Engineer: A phenylalanine sits on a strand of the target, right where our minibinder lies against it. The target is a trypsin-like peptidase domain-containing protein from Gammaproteobacteria.

Target sequence: MSQVDQLELYLSSVPLVQIGANSLPSGHASGCLVDYGGKRLLLTVAHATGDNQRWALQVRFDQTLKRTQLVGLGIMNFLASGTLDASHLKRIDFSYVQVPSSTVAFRQEIEIPSNVIKTERTIKVHTPTFEESPDSADLYGFCGMVLPAQEEHFGASYVSGEFRIYENLTFLHRIDDKLVFKLPSDHPGHDQFEGCSGAPILNGAGIPIALVVGGCQETDEIYGLSLATYKVAIDIDVGLV

Starting binder: GSYDLPLVLFQVDGDGWIRIRAVADSKEESKAALELIRKSLKNADEFKLLEVRKLKNGSYEAIAETA

This is the structural model for those sequences.
């Protein structure tokens, strides 16, 4: 039974922002950067990004330009499955996009109001095989942003918020393409998980096996979209099949 | 890994659908799944069937794009 350390969880997810009609940030989500099949992919969840809106990866606050560097997400991929009757084709809560192989993002600690960057760490680009199964003997974790806020100072605009580490989750069971995890009794709370949607859930080896899609407060459960379930879709898109 | 068929992939650039890819156990099923999704779109008439191909795993993929 193992748990990756808190720093690895902290660096496991990338911030996504929705670009509004006036080119200002208007929404938040999380994603997972992976290298797979010779491509770099950004994985996220469809209910967060939607299918006809503009989203960007928030790379870093650039102290020289006093601006947040954003990389617009290109052509997004979405999935549906079911029977051939249109009433039985259901949208899958998974979306992804190929990004340039040089794409990275950062966790920064910025002093306010001076906007001096105190720390900057590279967020991990994961290398999953999409073949990992959940193990009830393992411990899981993720890092999510709670209480997200948009801040503006001297013409600079960036997203801030409290990053919380959720660790010591245990796998309970699976419902369709969702994996159900139990939060420990001493978890830090989940009043607002809007920024956590799309964050990777890591197993004890530090491998993303699911993306956060929601939870249940009454039962202290977190639901994750199983990445292994949609390996075939990614394999088709990157040319492995 | 296992997956439910048919599986439909949509590529979107933020302004509308660009490509539909439908995967199924037969050519006929892949084309039928593609047609079901195409008909549900506002710009259905803009899509052109480009090809139907056999994947390495034995499934079939039908592909349509906007012009």
């Amino acid at each position: 039974m193992s748990q990756v350390d808190q720093l690895e969880l902290y660096l496991s997810s990338v911030p996504l922002v929705q670009i509004g009609a006036n080119s200002l940030p208007s929404g938040h989500a999380s994603g997972c950067l992976v290298d797979y099949g010779g491509k770099r992919l950004l994985l996220t969840v469809a209910h967060a990004t939607g299918d006809n809106q503009r989203w960007a990866l928030q790379v870093r606050f650039d102290q020289t330009l006093k601006r947040t560097q954003l990389v617009g997400l290109g052509i997004m991929n979405f999935l549906a499955s079911g029977t051939l009757d249109a009433s039985h084709l259901k949208r899958i809560d998974f979306s992804y996009v190929q990004v340039p192989s040089s794409t990275v993002a950062f966790r920064q600690e910025i002093e306010i109001p001076s906007n001096v960057i105190k720390t900057e760490r590279t967020i991990k680009v994961h290398t999953p095989t999409f073949e990992e199964s959940p193990d009830s003997a393992d411990l899981y974790g993720f890092c999510g942003m709670v209480l997200p806020a948009q801040e503006e100072h001297f013409g600079a605009s960036y997203v801030s918020g409290e990053f919380r580490i959720y660790e010591n989750l245990t796998f309970l069971h699976r419902i369709d393409d969702k994996l159900v995890f139990k939060l420990p009794s001493d978890h830090p709370g989940h009043d607002q998980f809007e920024g956590c949607s799309g964050a990777p859930i890591l197993n004890g080896a530090g491998i993303p096996i699911a993306l956060v899609v929601g939870g249940c407060q009454e039962t202290d459960e977190i639901y994750g979209l199983s990445l292994a379930t949609y390996k075939v879709a990614i394999d088709i898109d990157v040319g492995l099949v | 890994g296992s997956y439910d068929l048919p599986l439909v992939l949509f590529q979107v650039d933020g302004d509308g659908w660009i490509r539909i890819r439908a995967v199924a156990d037969s050519k006929e099923e892949s084309k039928a799944a593609l047609e079901l999704i195409r008909k549900s779109l506002k710009n259905a008439d803009e899509f052109k069937l480009l090809e139907v191909r056999k994947l390495k795993n034995g499934s079939y993929e039908a592909i349509a794009e906007t012009a």

Analyst: That is the target's Phe78. The binder's first strand runs alongside it, pairing through backbone hydrogen bonds, while a binder helix reaches the target's Leu84 and Leu89. Every structure and outcome here is computed, with nothing measured in a lab.

Engineer: A quick check on binder Ile18 to Phe: predicted gain, loss, or wash?

Analyst: A wash, so the starting binder remains the working design. On the binder's second strand, either side chain rests against the target's Ile75. Binder Trp17 picks up the target's Phe78 while binder Pro6 loses the target's Thr83. The larger ring seems tolerated without adding anything.

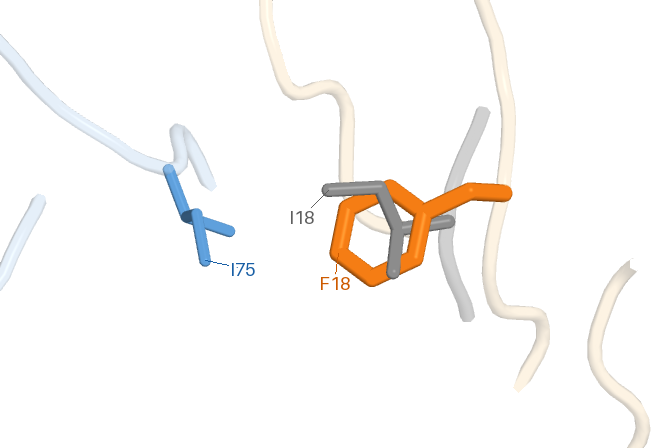
Binder Ile18 to Phe beside target Ile75, with the old side chain gray, the new one orange and target residues blue. Each close-up shows one of several predicted models, with close polar atoms joined by dashes; the text counts only contacts that most of the models share.

Engineer: Would you expect the Pro6 to Ser variant to bind less well than the working design?

Analyst: Yes, it is predicted to bind less well. In the loop before the binder's first strand, proline lies against the target's Gly82, Thr83 and Leu84, with a backbone hydrogen bond to Gly82. Serine keeps no lasting contact. Proline's ring probably supplies both a nonpolar surface and a stiffer loop.

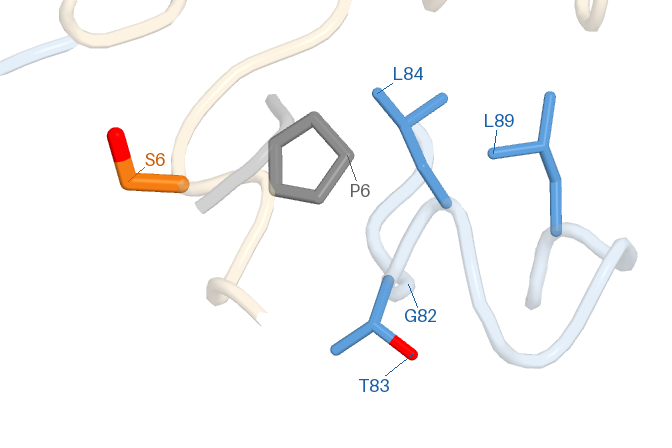
Binder Pro6 to Ser, with target Gly82, Thr83, Leu84 and Leu89.

Engineer: Suppose we change Glu29 to Lys. What happens to predicted binding?

Analyst: It is expected to improve, and this becomes the working design. Both residues touch the target's Leu84 from the binder's helix, and binder Val12 gains contact with the target's Asp51. Lysine's longer hydrocarbon stem may suit a leucine neighbor, but no new salt bridge appears and the contacts don't settle the cause.

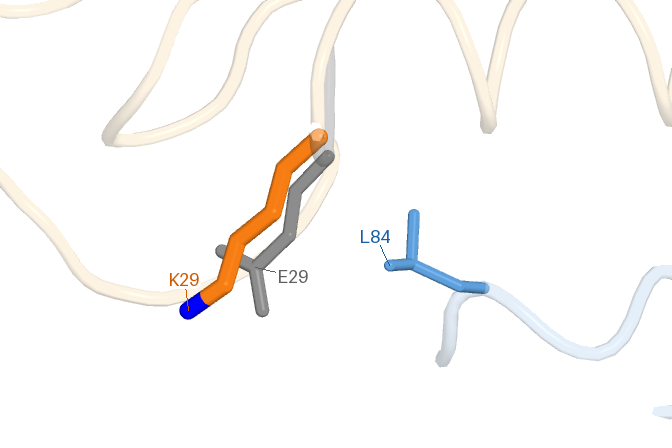
Binder Glu29 to Lys, next to target Leu84.

Engineer: Is Leu9 to Gln a gain, a loss, or a wash?

Analyst: A predicted loss. This residue on the binder's first strand still meets the target's Leu79, and glutamine even adds a hydrogen bond to the target's Tyr96. That bond probably fails to repay the cost of taking a polar amide out of water and setting it against leucine.

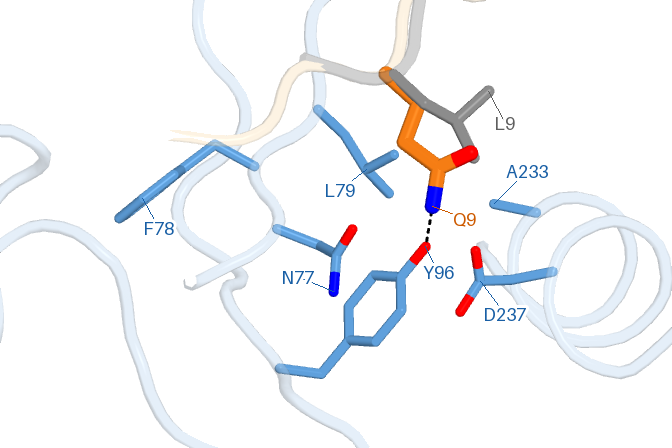
Binder Leu9 to Gln, with target residues including Leu79 and Tyr96.

Engineer: Is the Leu7 to Val variant predicted to bind less well than the working design?

Analyst: Yes, its predicted binding is much weaker. Leucine reaches from the first strand to Ala233 on a target helix, whereas valine only grazes the target's Ala80. Binder Pro6, Phe10 and Val12 also lose contacts, with the target's Leu84, Leu79 and Asp51 respectively. Valine is nonpolar too, but apparently too short to seat the strand.

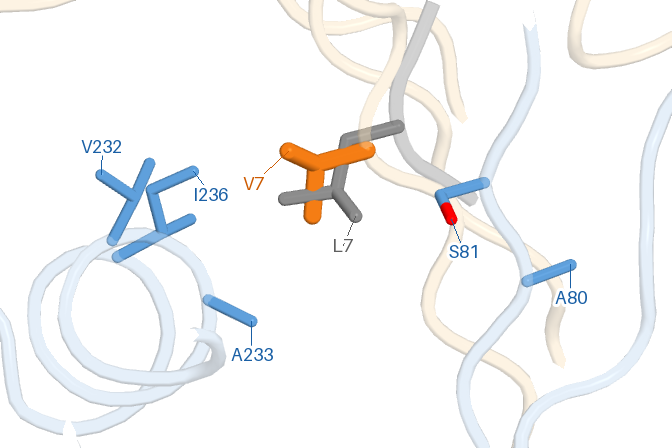
Binder Leu7 to Val, with target residues including Ala80 and Ala233.

Engineer: What would happen if Arg21 went to Tyr?

Analyst: Predicted binding falls sharply. Arginine, on the binder's second strand, forms a salt bridge with the target's Asp237. With tyrosine, the binder can't be placed reliably, so there are no new contacts to interpret. Losing the charge pair is a plausible cause, though the ring might also fit badly.

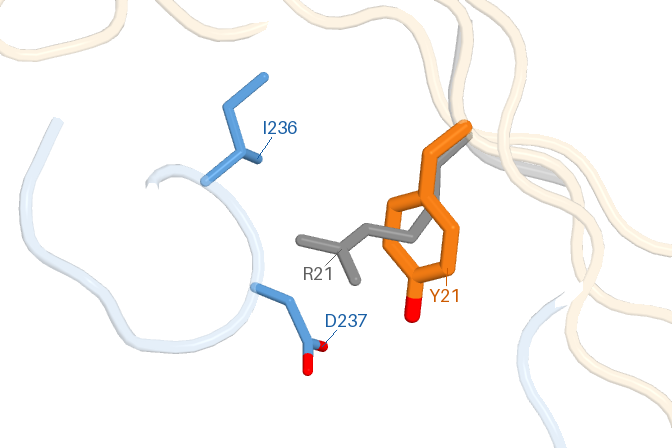
Binder Arg21 to Tyr, near target Ile236 and Asp237.

Engineer: Asn57 to Trp: gain, loss, or wash?

Analyst: A loss in the model. Asparagine, in a binder loop, just brushes the target's Val241. Tryptophan spreads over the target's Val232, Ile236 and Val241, and binder Asp13 gains the target's Ile75, but binder Val23 loses its Ile236 contact. The big ring may be displacing packing that already served well.

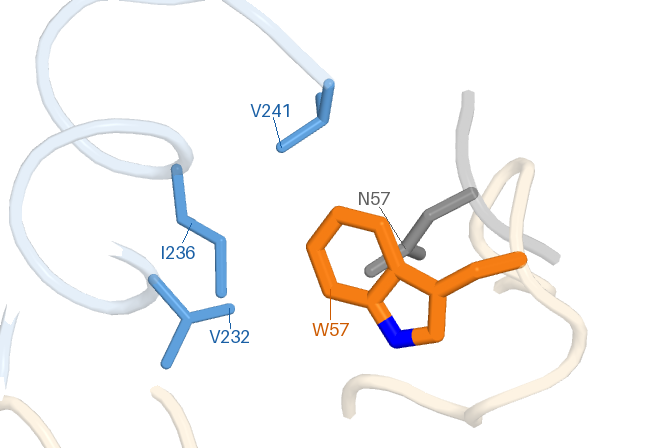
Binder Asn57 to Trp, with target Val232, Ile236 and Val241.

Engineer: Would the Ile37 to Met variant be expected to bind less well?

Analyst: No, better binding is expected, and the mutation joins Lys29 in the working design. From the binder's helix, isoleucine touches the target's Leu89. Methionine keeps that contact and reaches the target's Ala80 too. Its longer, flexible chain likely fills nonpolar space that branched isoleucine cannot reach.

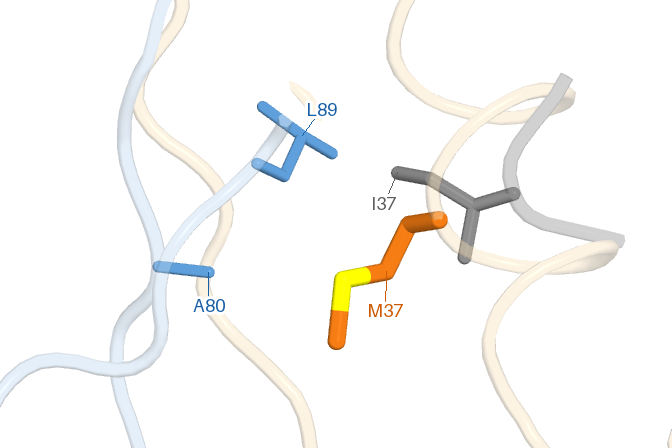
Binder Ile37 to Met, with target Ala80 and Leu89.

Engineer: Suppose Ile18 goes to Val. How does modelled binding respond?

Analyst: It weakens in the prediction. One carbon shorter, valine no longer stays in touch with the target's Ile75. Binder Trp17 takes over from Val12 at the target's Asp51, and binder Tyr3 and Met37 lose the target's Val232 and Ala80. Since phenylalanine was tolerated here, reach seems to matter more than exact shape at this stage.

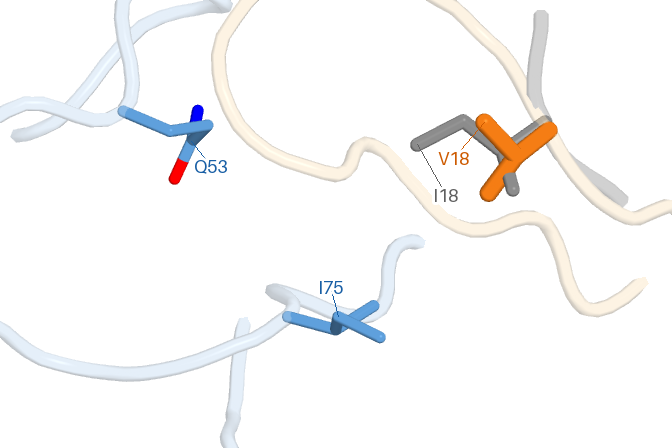
Binder Ile18 to Val, with target Gln53 and Ile75.

Engineer: Where does Leu36 to Phe land: gain, loss, or wash?

Analyst: A large predicted loss. Both side chains extend from the binder's helix to the target's Ser87, His88 and Leu89. The changes lie elsewhere: binder Tyr3 and Asp4 find new contacts, while binder Pro6 and Lys29 both leave the target's Leu84. The bulkier ring may force the surrounding interface to shift.

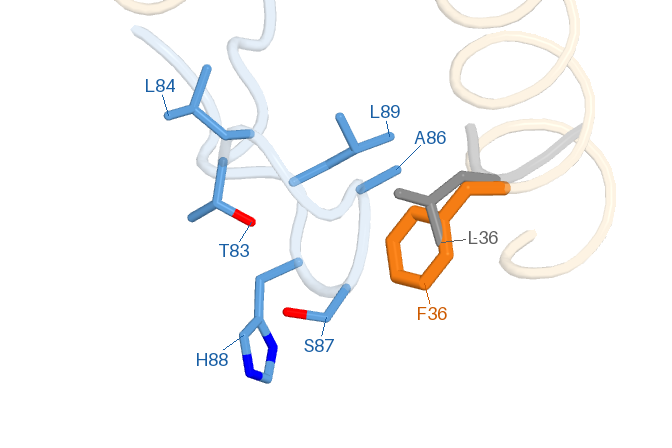
Binder Leu36 to Phe, with target residues including Leu84, Ser87, His88 and Leu89.

Engineer: Does Val8 to Phe lower the predicted binding?

Analyst: Yes, the variant is predicted to bind far less well. This first-strand position keeps its backbone hydrogen bond and contact with the target's Ala80, and the ring adds the target's Ser81 and Leu89. However, binder Pro6 loses a hydrogen bond to that Ser81 and its contact with the target's Gly82, and binder Phe10 loses the target's Arg91. The ring probably crowds the paired strands.

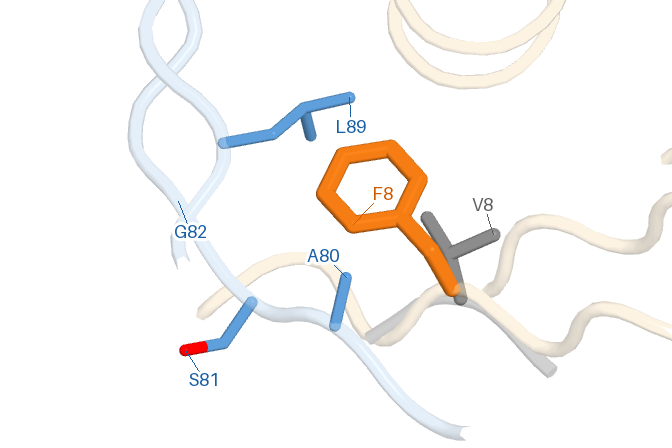
Binder Val8 to Phe, with target Ala80, Ser81, Gly82 and Leu89.

Engineer: If we introduce Phe10 to Tyr, what becomes of computed binding?

Analyst: Little change is predicted, and the working design keeps phenylalanine. Either ring, on the first strand, lies against the target's Phe78 and Leu79, and the backbone hydrogen bond to Phe78 survives. Tyrosine loses contact with the target's Arg91, which suggests that the shared ring and strand pairing matter more.

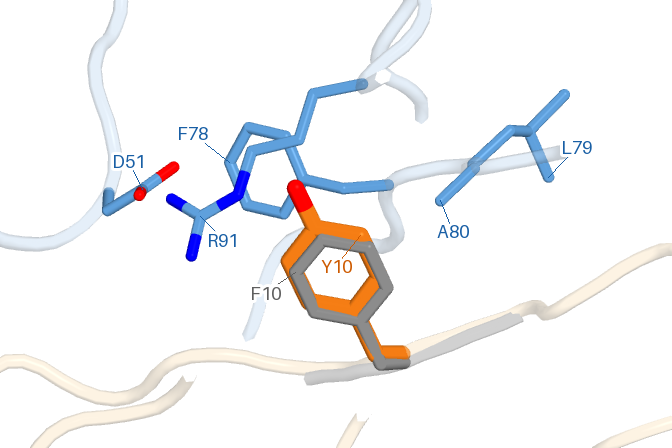
Binder Phe10 to Tyr, with target residues including Phe78, Leu79 and Arg91.

Engineer: Gain, loss, or wash for Val23 to Gln?

Analyst: A computed loss. Both residues touch the target's Ile236 from the binder's second strand. Binder Leu9 gains the target's Tyr96 and Asp237, but binder Val8 and Met37 lose their packing against its Ala80. A polar amide is probably a poorer partner for isoleucine than a compact, strand-favoring valine.

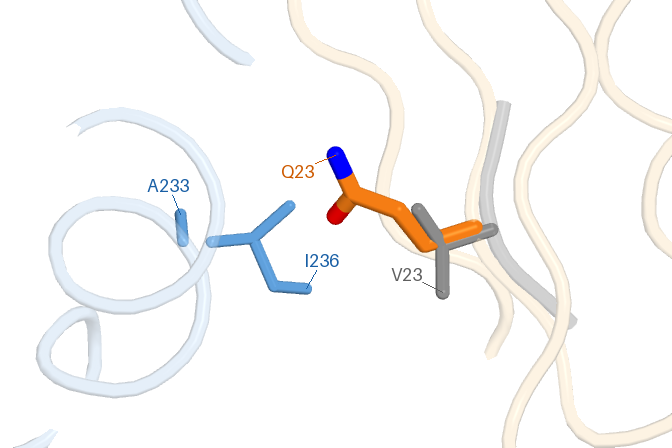
Binder Val23 to Gln, with target Ala233 and Ile236.

Engineer: Is Leu5 to Val expected to bind less well than the working design?

Analyst: Yes, its modelled binding is weaker. In the binder's opening loop, leucine only skims the target's Gly82, while valine settles against it. Binder Val8 gains the target's Leu89, but binder Met37 loses the target's Ala80. That loss may contribute, though these mixed changes offer no clear explanation.

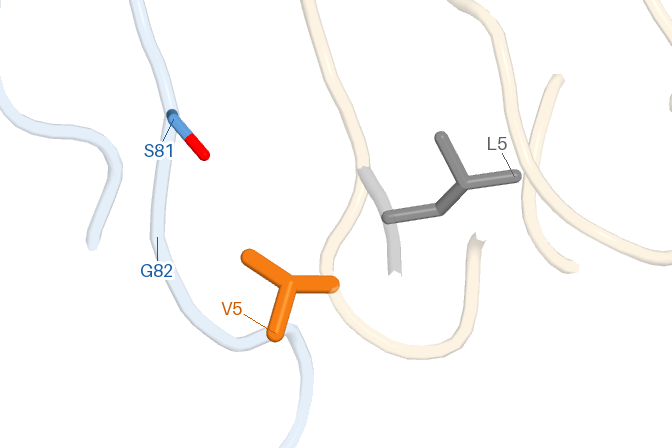
Binder Leu5 to Val, near target Ser81 and Gly82.

Engineer: Suppose Gly14 becomes Val. What then?

Analyst: Predicted binding improves, so Val14 enters the working design. In the loop after the binder's first strand, glycine hardly meets the target's Gln53, while valine lies against both Gln53 and Arg54. Binder Asp13 gains a salt bridge with that Arg54 and replaces Ile18 against the target's Ile75, and binder Gln11 closes in on the target's Asn77. Valine likely adds surface and steadies the loop, helping its neighbors engage.

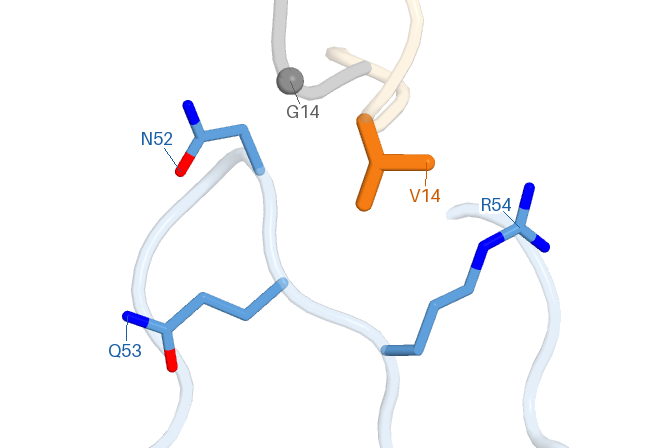
Binder Gly14 to Val, with target Asn52, Gln53 and Arg54.

Engineer: And Gly1 to Tyr: gain, loss, or wash?

Analyst: A predicted wash, so glycine stays. Neither residue holds a lasting contact with the target. The binder's amino terminus is probably too mobile for an added ring to help.

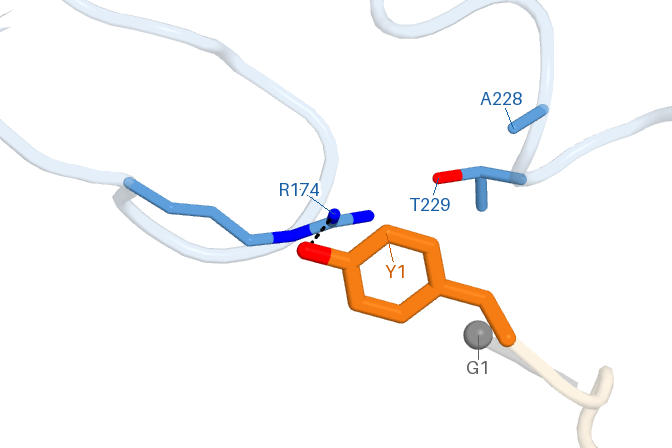
Binder Gly1 to Tyr, with target Arg174, Ala228 and Thr229.

Engineer: Is Leu36 to Asn predicted to weaken binding?

Analyst: Yes, it is expected to weaken greatly. Leucine nestles against the target's Ser87, His88 and Leu89, but asparagine makes only glancing contact with its Ala86, Ser87 and Leu89. Binder Val12 shifts toward the target's Met76 and Phe78, binder Pro6 leaves the target's Leu84, and the Asp13 salt bridge disappears. Together with the phenylalanine variant, this suggests the position needs both leucine's size and its nonpolar character.

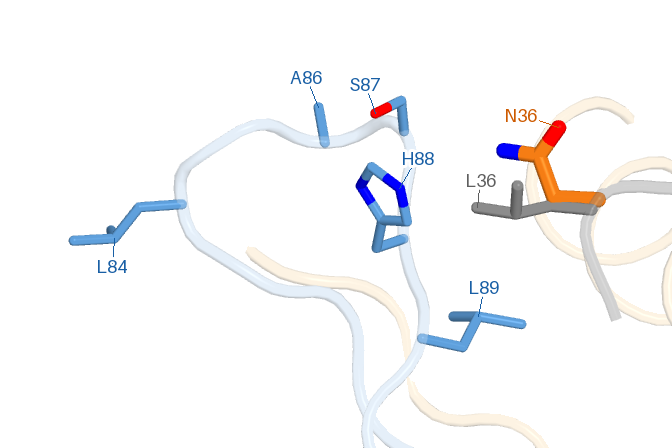
Binder Leu36 to Asn, with target residues including Ala86, Ser87, His88 and Leu89.

Engineer: Suppose Pro6 to Ser goes into the current working design. What happens there?

Analyst: Predicted binding weakens again. Serine makes a backbone hydrogen bond with the target's Gly82 this time, but lacks proline's packing across Gly82, Thr83 and Leu84. Binder Val12 gains the target's Met76 and Phe78, while binder Tyr3 loses the target's Val232 and the Asp13 salt bridge breaks. In both backgrounds, the missing ring looks like the cost.

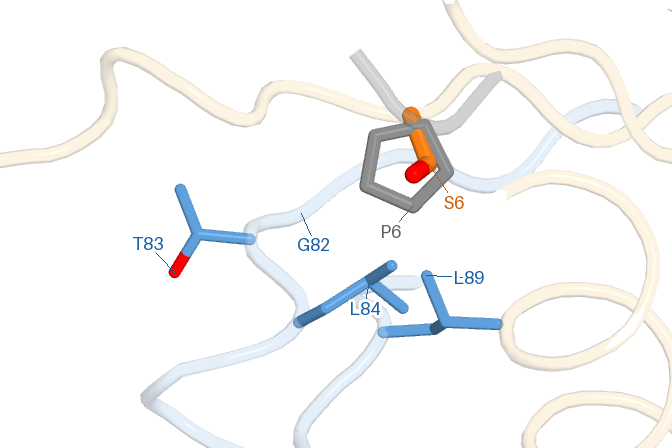
Binder Pro6 to Ser, beside target Gly82, Thr83, Leu84 and Leu89.

Engineer: Which design comes out best overall?

Analyst: The one carrying Glu29 to Lys, Ile37 to Met and Gly14 to Val. It is predicted to bind far better than the start, with a confidently modelled interface.

Final binder: GSYDLPLVLFQVDVDGWIRIRAVADSKEKSKAALELMRKSLKNADEFKLLEVRKLKNGSYEAIAETA

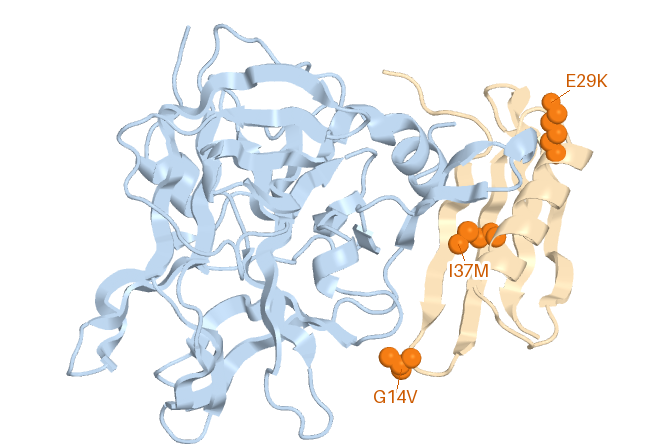
The whole final complex, with the target pale blue, the binder pale orange and the side chains that differ from the start as orange spheres.

Engineer: So what does this target want from a binder?

Analyst: The predictions favor a strand paired with the target's Phe78 and Ala80, carrying closely fitted nonpolar side chains. On the binder, that means a leucine at 7 long enough to reach the target's Ala233, a compact valine at 8, leucine at 9 and an aromatic ring at 10, with proline at 6 leading in. On the helix, they favor leucine at 36 and methionine at 37 around the target's Leu89, and lysine over glutamate at 29.

They also favor binder Arg21 opposite the target's Asp237, Val23 against the target's Ile236, and Val14 beside the target's Gln53 and Arg54, where binder Asp13 can form its salt bridge. They disfavor polar replacements at binder positions 6, 9, 23 and 36, valine at 5, 7 or 18, tyrosine at 21, and bulky rings at 8, 36 or 57. Added contacts appear to help only when the surrounding interface can accommodate them.